A nanobody against a Pseudomonadota acyl-CoA thioester hydrolase

We begin with a nanobody that rests its loops and part of its framework against a helix near the C-terminus of a Pseudomonadota acyl-CoA thioester hydrolase.

Here is the target: METLKAVAHPWLCDAMGHMNVRFYTAFFDDASSFFVGGLGGGVDQLADAHLGWADVRHVVEFREEIRSGGLLRVCTRVIKVGRTSLTFQHELTGPCGNLHATMEVVSVMFDLEKRQAVPLPDTIRTAAEHLLSQQVD

And here is the starting binder: EVQLVESGGGLVQTGDSLRLSCAASGSIFTAGLIAWFRQAPGKQRELVARVTKRGKTYYADFAKVRFTISRDTAKQTVYLQMSSLRPEDTAVYYCAVFVGLFVYWGQGTQVTVSS

This is the structural model for those sequences.
């Protein structure tokens, strides 16, 4: 499902007109925020429960450079729904569907008062498992 | 606009049964996963039961024996049959439909179980 649309603006690019790799990660972080927000796990949605996400693993693969002015989209899919964690993958593509990069994220639900991992809230778990079931079918 | 309306809540005594209903405008129940949640004062909203669009059900541990989720596709209605009710079942019960990243909630119906 689409979690971001972006433009490879010239000011994100190096002297050769290719987008710097730090901005791939920036776009993936934005996509993560939209994704977990759509599950009901955004910062404002978790504030009253004193919960937050803690990313514990990122695996990024770079496939093809992005040229200045390129139109970009990120699609995100659920990989695994754990007891305290969620694993999801972003794919950054161009307008013809060519794959530029991927990032797999493992994020843990964290109790900000107790400073420990806690089970995913049931609403978030239900939403993530729903998406996972639709991807297999 | 999608609207979900819960009904069937009320005050009952320990051991009683109660059937909750959730009605939807349109055909929303055929598009997504349908769930019942509950929220007691001071607690997080918790899953009670869910049913996928293909009919597969899941129940929380506290509900597995005592509660049954069902749907009537002709009436666009989902039910939660609750039996052997206990005071700890006291909560506001919510119907929800999950379609992609959207969740549609009802306003909730209060269930109160006295000892």
């Amino acid at each position: 499902m689409e979690t971001l649309k972006a433009v490879a603006h010239p000011w994100l690019c190096d002297a050769m007109g290719h987008m710097n790799v730090r901005f791939y990660t920036a776009f993936f972080d934005d996509a993560s925020s939209f994704f977990v927000g759509g599950l009901g796990g955004g910062v404002d949605q978790l504030a009253d429960a004193h919960l937050g996400w803690a990313d514990v693993r990122h695996v990024v693969e770079f496939r093809e450079e992005i040229r200045s002015g390129g139109l970009l989209r990120v699609c995100t899919r659920v990989i695994k729904v754990g007891r305290t964690s969620l694993t999801f993958q972003h794919e950054l593509t161009g307008p013809c569907g060519n794959l530029h990069a991927t990032m797999e994220v493992v994020s843990v639900m964290f109790d900000l008062e107790k400073r420990q991992a806690v089970p995913l809230p049931d609403t978030i778990r239900t939403a993530a498992e729903h998406l996972l079931s639709q991807q297999v079918d | 606009e999608v609207q979900l309306v819960e009904s069937g809540g009320g005050l009952v005594q320990t051991g009683d049964s109660l059937r909750l209903s959730c009605a939807a405008s349109g055909s929303i129940f055929t598009a997504g996963l349908i769930a019942w949640f509950r929220q007691a004062p001071g607690k997080q909203r918790e899953l009670v039961a869910r049913v996928t669009k293909r009919g597969k059900t899941y129940y929380a541990d506290f509900a597995k024996v005592r509660f049954t989720i069902s749907r009537d596709t002709a009436k666009q209605t989902v039910y939660l049959q609750m039996s052997s009710l206990r005071p700890e079942d006291t909560a506001v019960y919510y119907c929800a439909v999950f379609v992609g990243l959207f969740v549609y909630w009802g306003q909730g119906t209060q269930v109160t179980v006295s000892s």

Numbering runs sequentially along each chain. From the binder's framework, F37, L47 and W105 together cover target D122, T123 and T126. In CDR1, L33 leans on target H130, and in CDR2, R50 forms a salt bridge with target E129. From CDR3, F98 lies against target T126, A127 and H130, with a backbone hydrogen bond to that histidine, while L101 reaches target M1 and G38.

Every structure and effect on binding here comes from computation, not experiment. Each round edits the parent, the best binder so far.

1. We start with G to Q at position 100, which ranks lower. The parent's CDR3 glycine only grazes target H130, L131 and Q134. The variant cannot be placed reliably, so we can only suspect that the loop needs glycine's small size or flexibility.

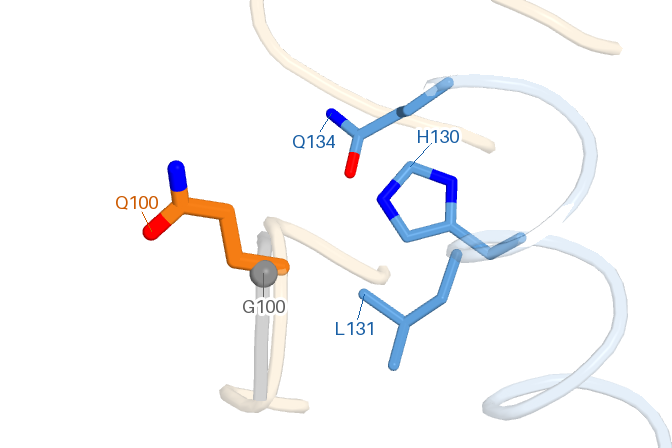
G to Q at position 100, with the old residue gray, the new one orange, and target H130, L131 and Q134 blue. The close-ups each come from a single predicted structure, whose polar contacts are dashed; the text goes by what most predictions agree on, which may be fewer bonds.

2. R to E at position 50, with G to T at position 100, comes out behind in the prediction. No dependable pose emerges. Reversing the charge presumably turns the salt bridge with target E129 into repulsion, though losing the glycine may also matter.

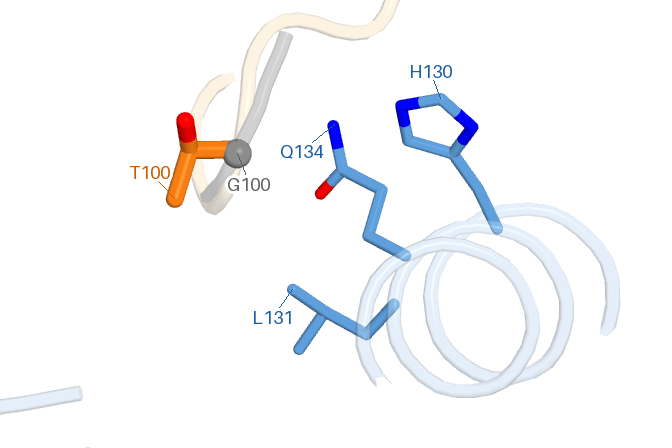
G to T at position 100, beside target H130, L131 and Q134.

3. Together, L to Y at position 33 and F to N at position 98 are predicted to destabilize the complex. The new contacts are uncertain. Both original residues lie against target H130, and a small, polar asparagine probably covers the helix less well than phenylalanine.

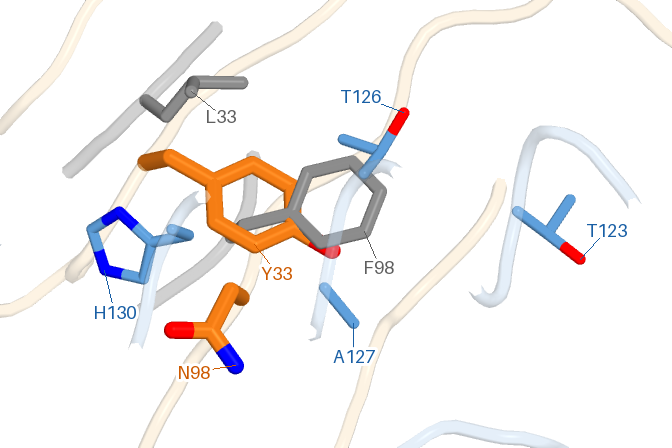
The edits to Y33 and N98, with target T123, T126, A127 and H130.

4. F to N at position 102 ranks far higher and gives us a new parent. The phenylalanine has no lasting target contact, and the asparagine merely brushes target G38, which hardly explains the gain. Perhaps CDR3 settles differently, since neighboring L101 now also meets target F35, L39 and L131.

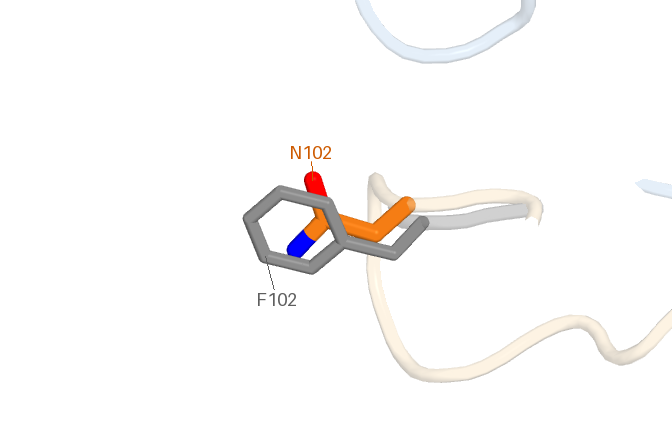
F to N at position 102, with no target residue near enough to draw.

5. With F to D at position 98 and L to Y at position 101, the design comes out far behind in the prediction. Its placement is unresolved. Burying a charge against the helix could be costly, as could crowding tyrosine into leucine's place by target M1, F35 and L39.

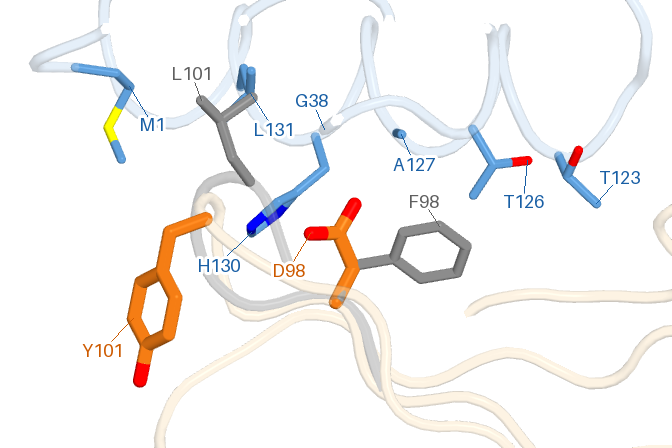
The edits to D98 and Y101, overlaid on the parent's pose near target M1, G38, T126 and H130.

6. Y to K at position 58 and V to E at position 99 are predicted to stabilize the complex, and both carry forward. In CDR2, lysine forms a salt bridge with target E129, where tyrosine has no steady partner. Position 99 gives up a faint touch on target H130, and binder F98 stops packing there. The bridge is the likelier benefit, but neither edit is tested alone.

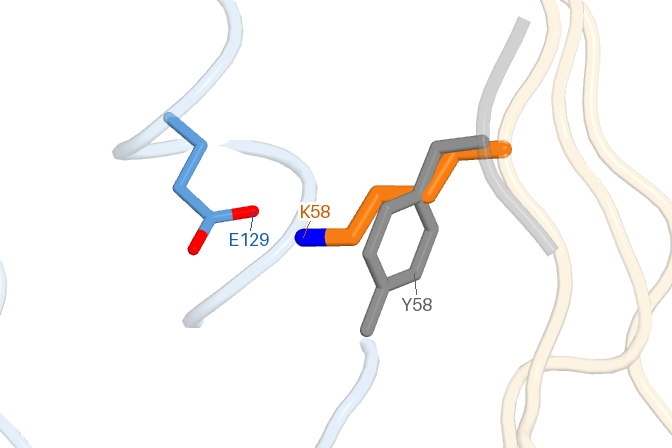
Y to K at position 58, with target E129.

7. Next come L to Q at position 33 and L to W at position 101, which rank far lower. Glutamine keeps the contact with target H130. Tryptophan picks up target F34 and L131 but loses L39. The contacts give no clear explanation, although the large ring may fit this patch awkwardly.

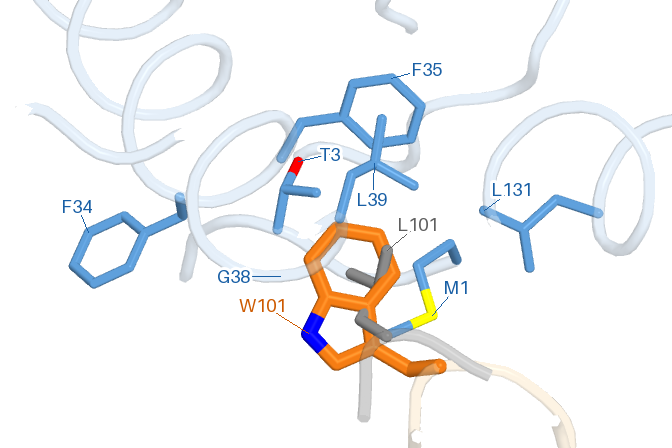
L to W at position 101, among target M1, F34, F35, G38, L39 and L131.

8. On its own, L to N at position 101 is predicted to destabilize the complex greatly. Leucine nestles against target M1, F35, G38 and L39, whereas asparagine retains only M1. The side chains are similar in size, so this largely nonpolar patch appears to need a hydrophobic partner. New contacts from binder F98 and G100 to target H130 do not compensate.

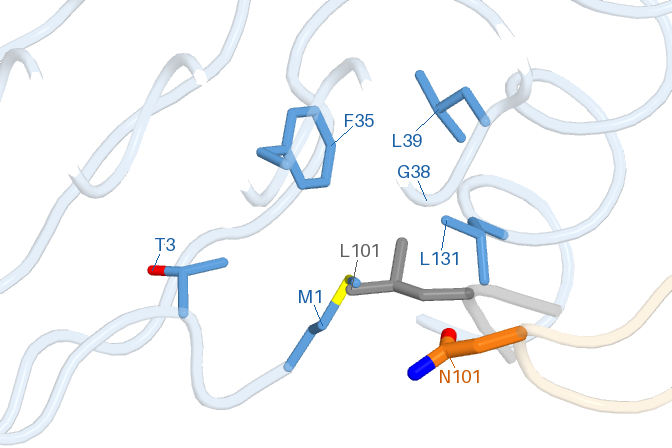
L to N at position 101, facing target M1, F35, G38 and L39.

9. Pairing G to D at position 100 with L to V at position 101 leaves the design far behind in the prediction. Aspartate only skims the helix, and valine meets target L131 but misses F35 and L39. Shorter reach could be responsible, or the added charge.

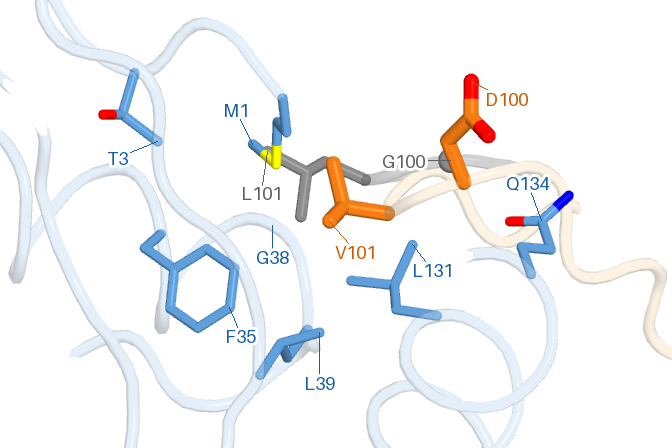
The edits to D100 and V101, near target M1, F35, L39, L131 and Q134.

10. L to A at position 33 plus F to L at position 98 ranks about level, so the parent stays. Alanine still meets target H130, and leucine preserves the packing on target T126 and A127 and the backbone hydrogen bond. Binder R45 also gains contact with target T123. An aromatic ring at 98 seems dispensable, at least in this pairing.

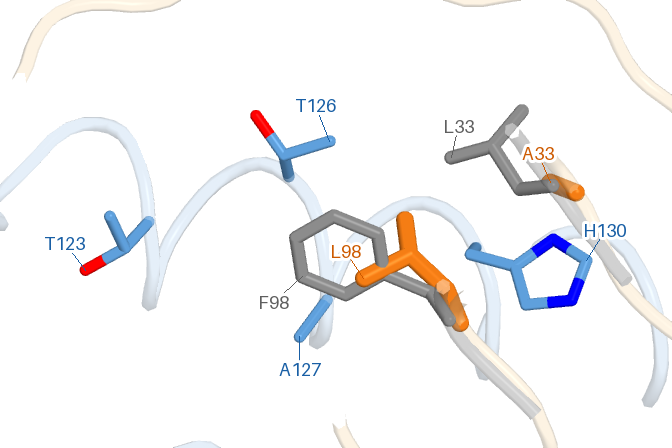
The edits to A33 and L98, along target T123, T126, A127 and H130.

11. This round combines F to T at position 98 with L to F at position 101, and it ranks much lower. There is no trustworthy pose to inspect. Threonine may be too small and polar to cover target T126 and A127, or phenylalanine too bulky for leucine's place.

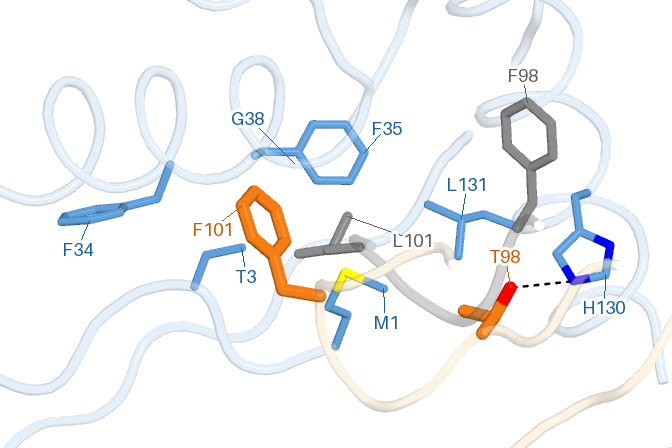
The edits to T98 and F101, with target M1, F34, F35, G38 and H130.

12. K to D at position 53 and V to I at position 103 come out ahead in the prediction, and both join the parent. Position 53 makes no persistent contact before or after. At 103, a glancing touch on target G38 becomes packing against L39, while binder F98 gains target T123. Isoleucine's extra carbon plausibly extends the hydrophobic contact, though the charge change may contribute.

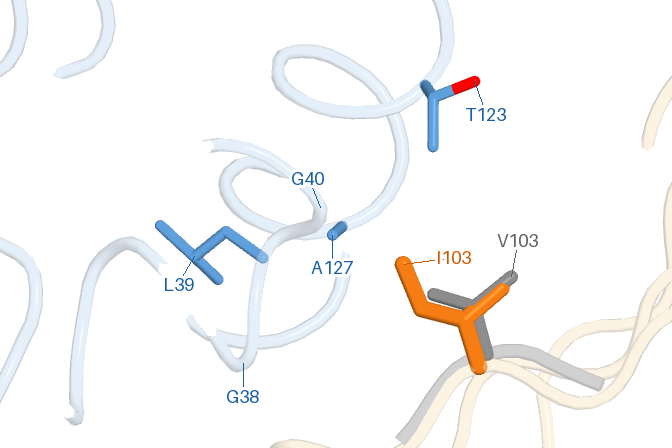
V to I at position 103, near target G38, L39, G40, T123 and A127.

13. F to Y at position 98, with N to P at position 102, is predicted to destabilize the complex sharply. Tyrosine lies against target H130 but loses the backbone hydrogen bond and the contact with target T123. Proline leaves target G38, and binder L101 loses target F35. Either the added hydroxyl or the stiffer backbone could be displacing CDR3.

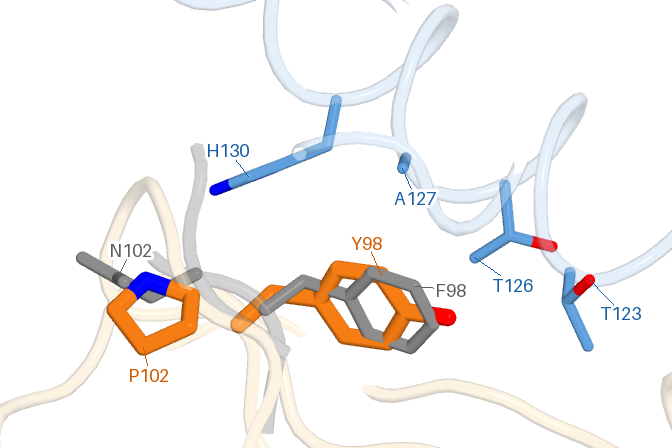
The edits to Y98 and P102, with target T123, T126, A127 and H130.

14. Take F to N at position 98 and I to Q at position 103, and the design ranks far lower. Its pose is uncertain, but polar amides would likely be poor substitutes for the nonpolar side chains against target A127 and L39.

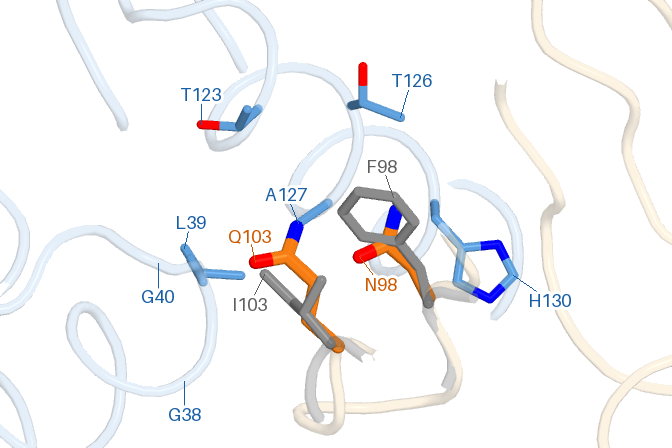
The edits to N98 and Q103, beside target L39, T123, T126, A127 and H130.

15. G to Q at position 32 and L to G at position 101 come out far behind in the prediction. Glutamine adds packing and a hydrogen bond to target Q134. But glycine at 101 scarcely reaches target M1 and G38 and loses F35, which probably outweighs that addition.

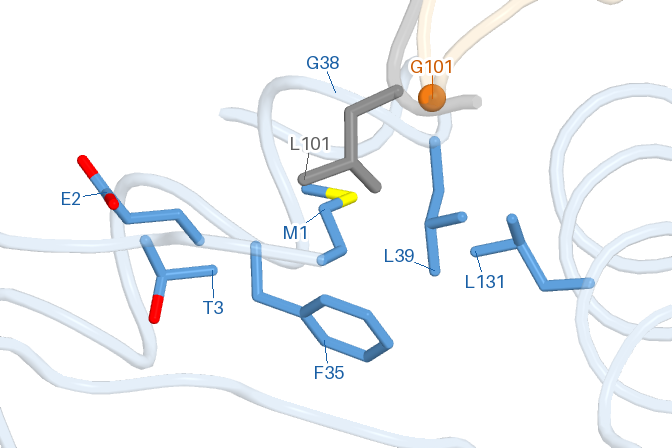
L to G at position 101, with target M1, F35, G38, L39 and L131.

16. T to N at position 30 and G to N at position 32 leave the ranking essentially unchanged, and we keep the parent. The contacts agree: position 30 still has no regular partner, and position 32 still just brushes target H130.

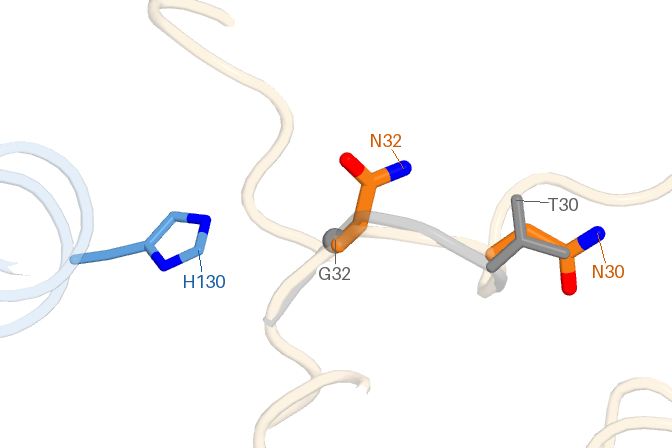
The edits to N30 and N32, with target H130.

The best design is therefore the one from round 12, carrying D53, K58, E99, N102 and I103. It ranks far higher than the start, and its interface is predicted with confidence.

Its sequence is: EVQLVESGGGLVQTGDSLRLSCAASGSIFTAGLIAWFRQAPGKQRELVARVTDRGKTKYADFAKVRFTISRDTAKQTVYLQMSSLRPEDTAVYYCAVFEGLNIYWGQGTQVTVSS

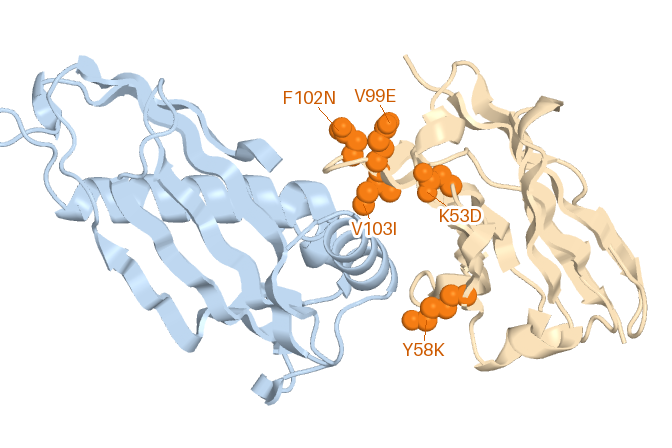
The final complex, with the target pale blue, the binder pale orange, and side chains that differ from the start as orange spheres.

So what does this target want? The predictions favor a hydrophobic CDR3 surface: leucine at 101 against target M1, F35 and G38, isoleucine at 103 against target L39, and phenylalanine, or perhaps leucine, at 98 along the helix. Within that loop, they strongly prefer asparagine to phenylalanine at 102. They also appear to favor positive charges at 50 and 58, facing target E129. Binder L33 and the unedited F37, L47 and W105 complete the interface.

The clearest thing to avoid is a polar replacement for L101, and designs with larger or smaller residues there also rank far lower. The predictions likewise discourage replacing binder G100 and, on the evidence of paired edits, putting polar groups at 98 or 103, an acid at 50, or proline at 102.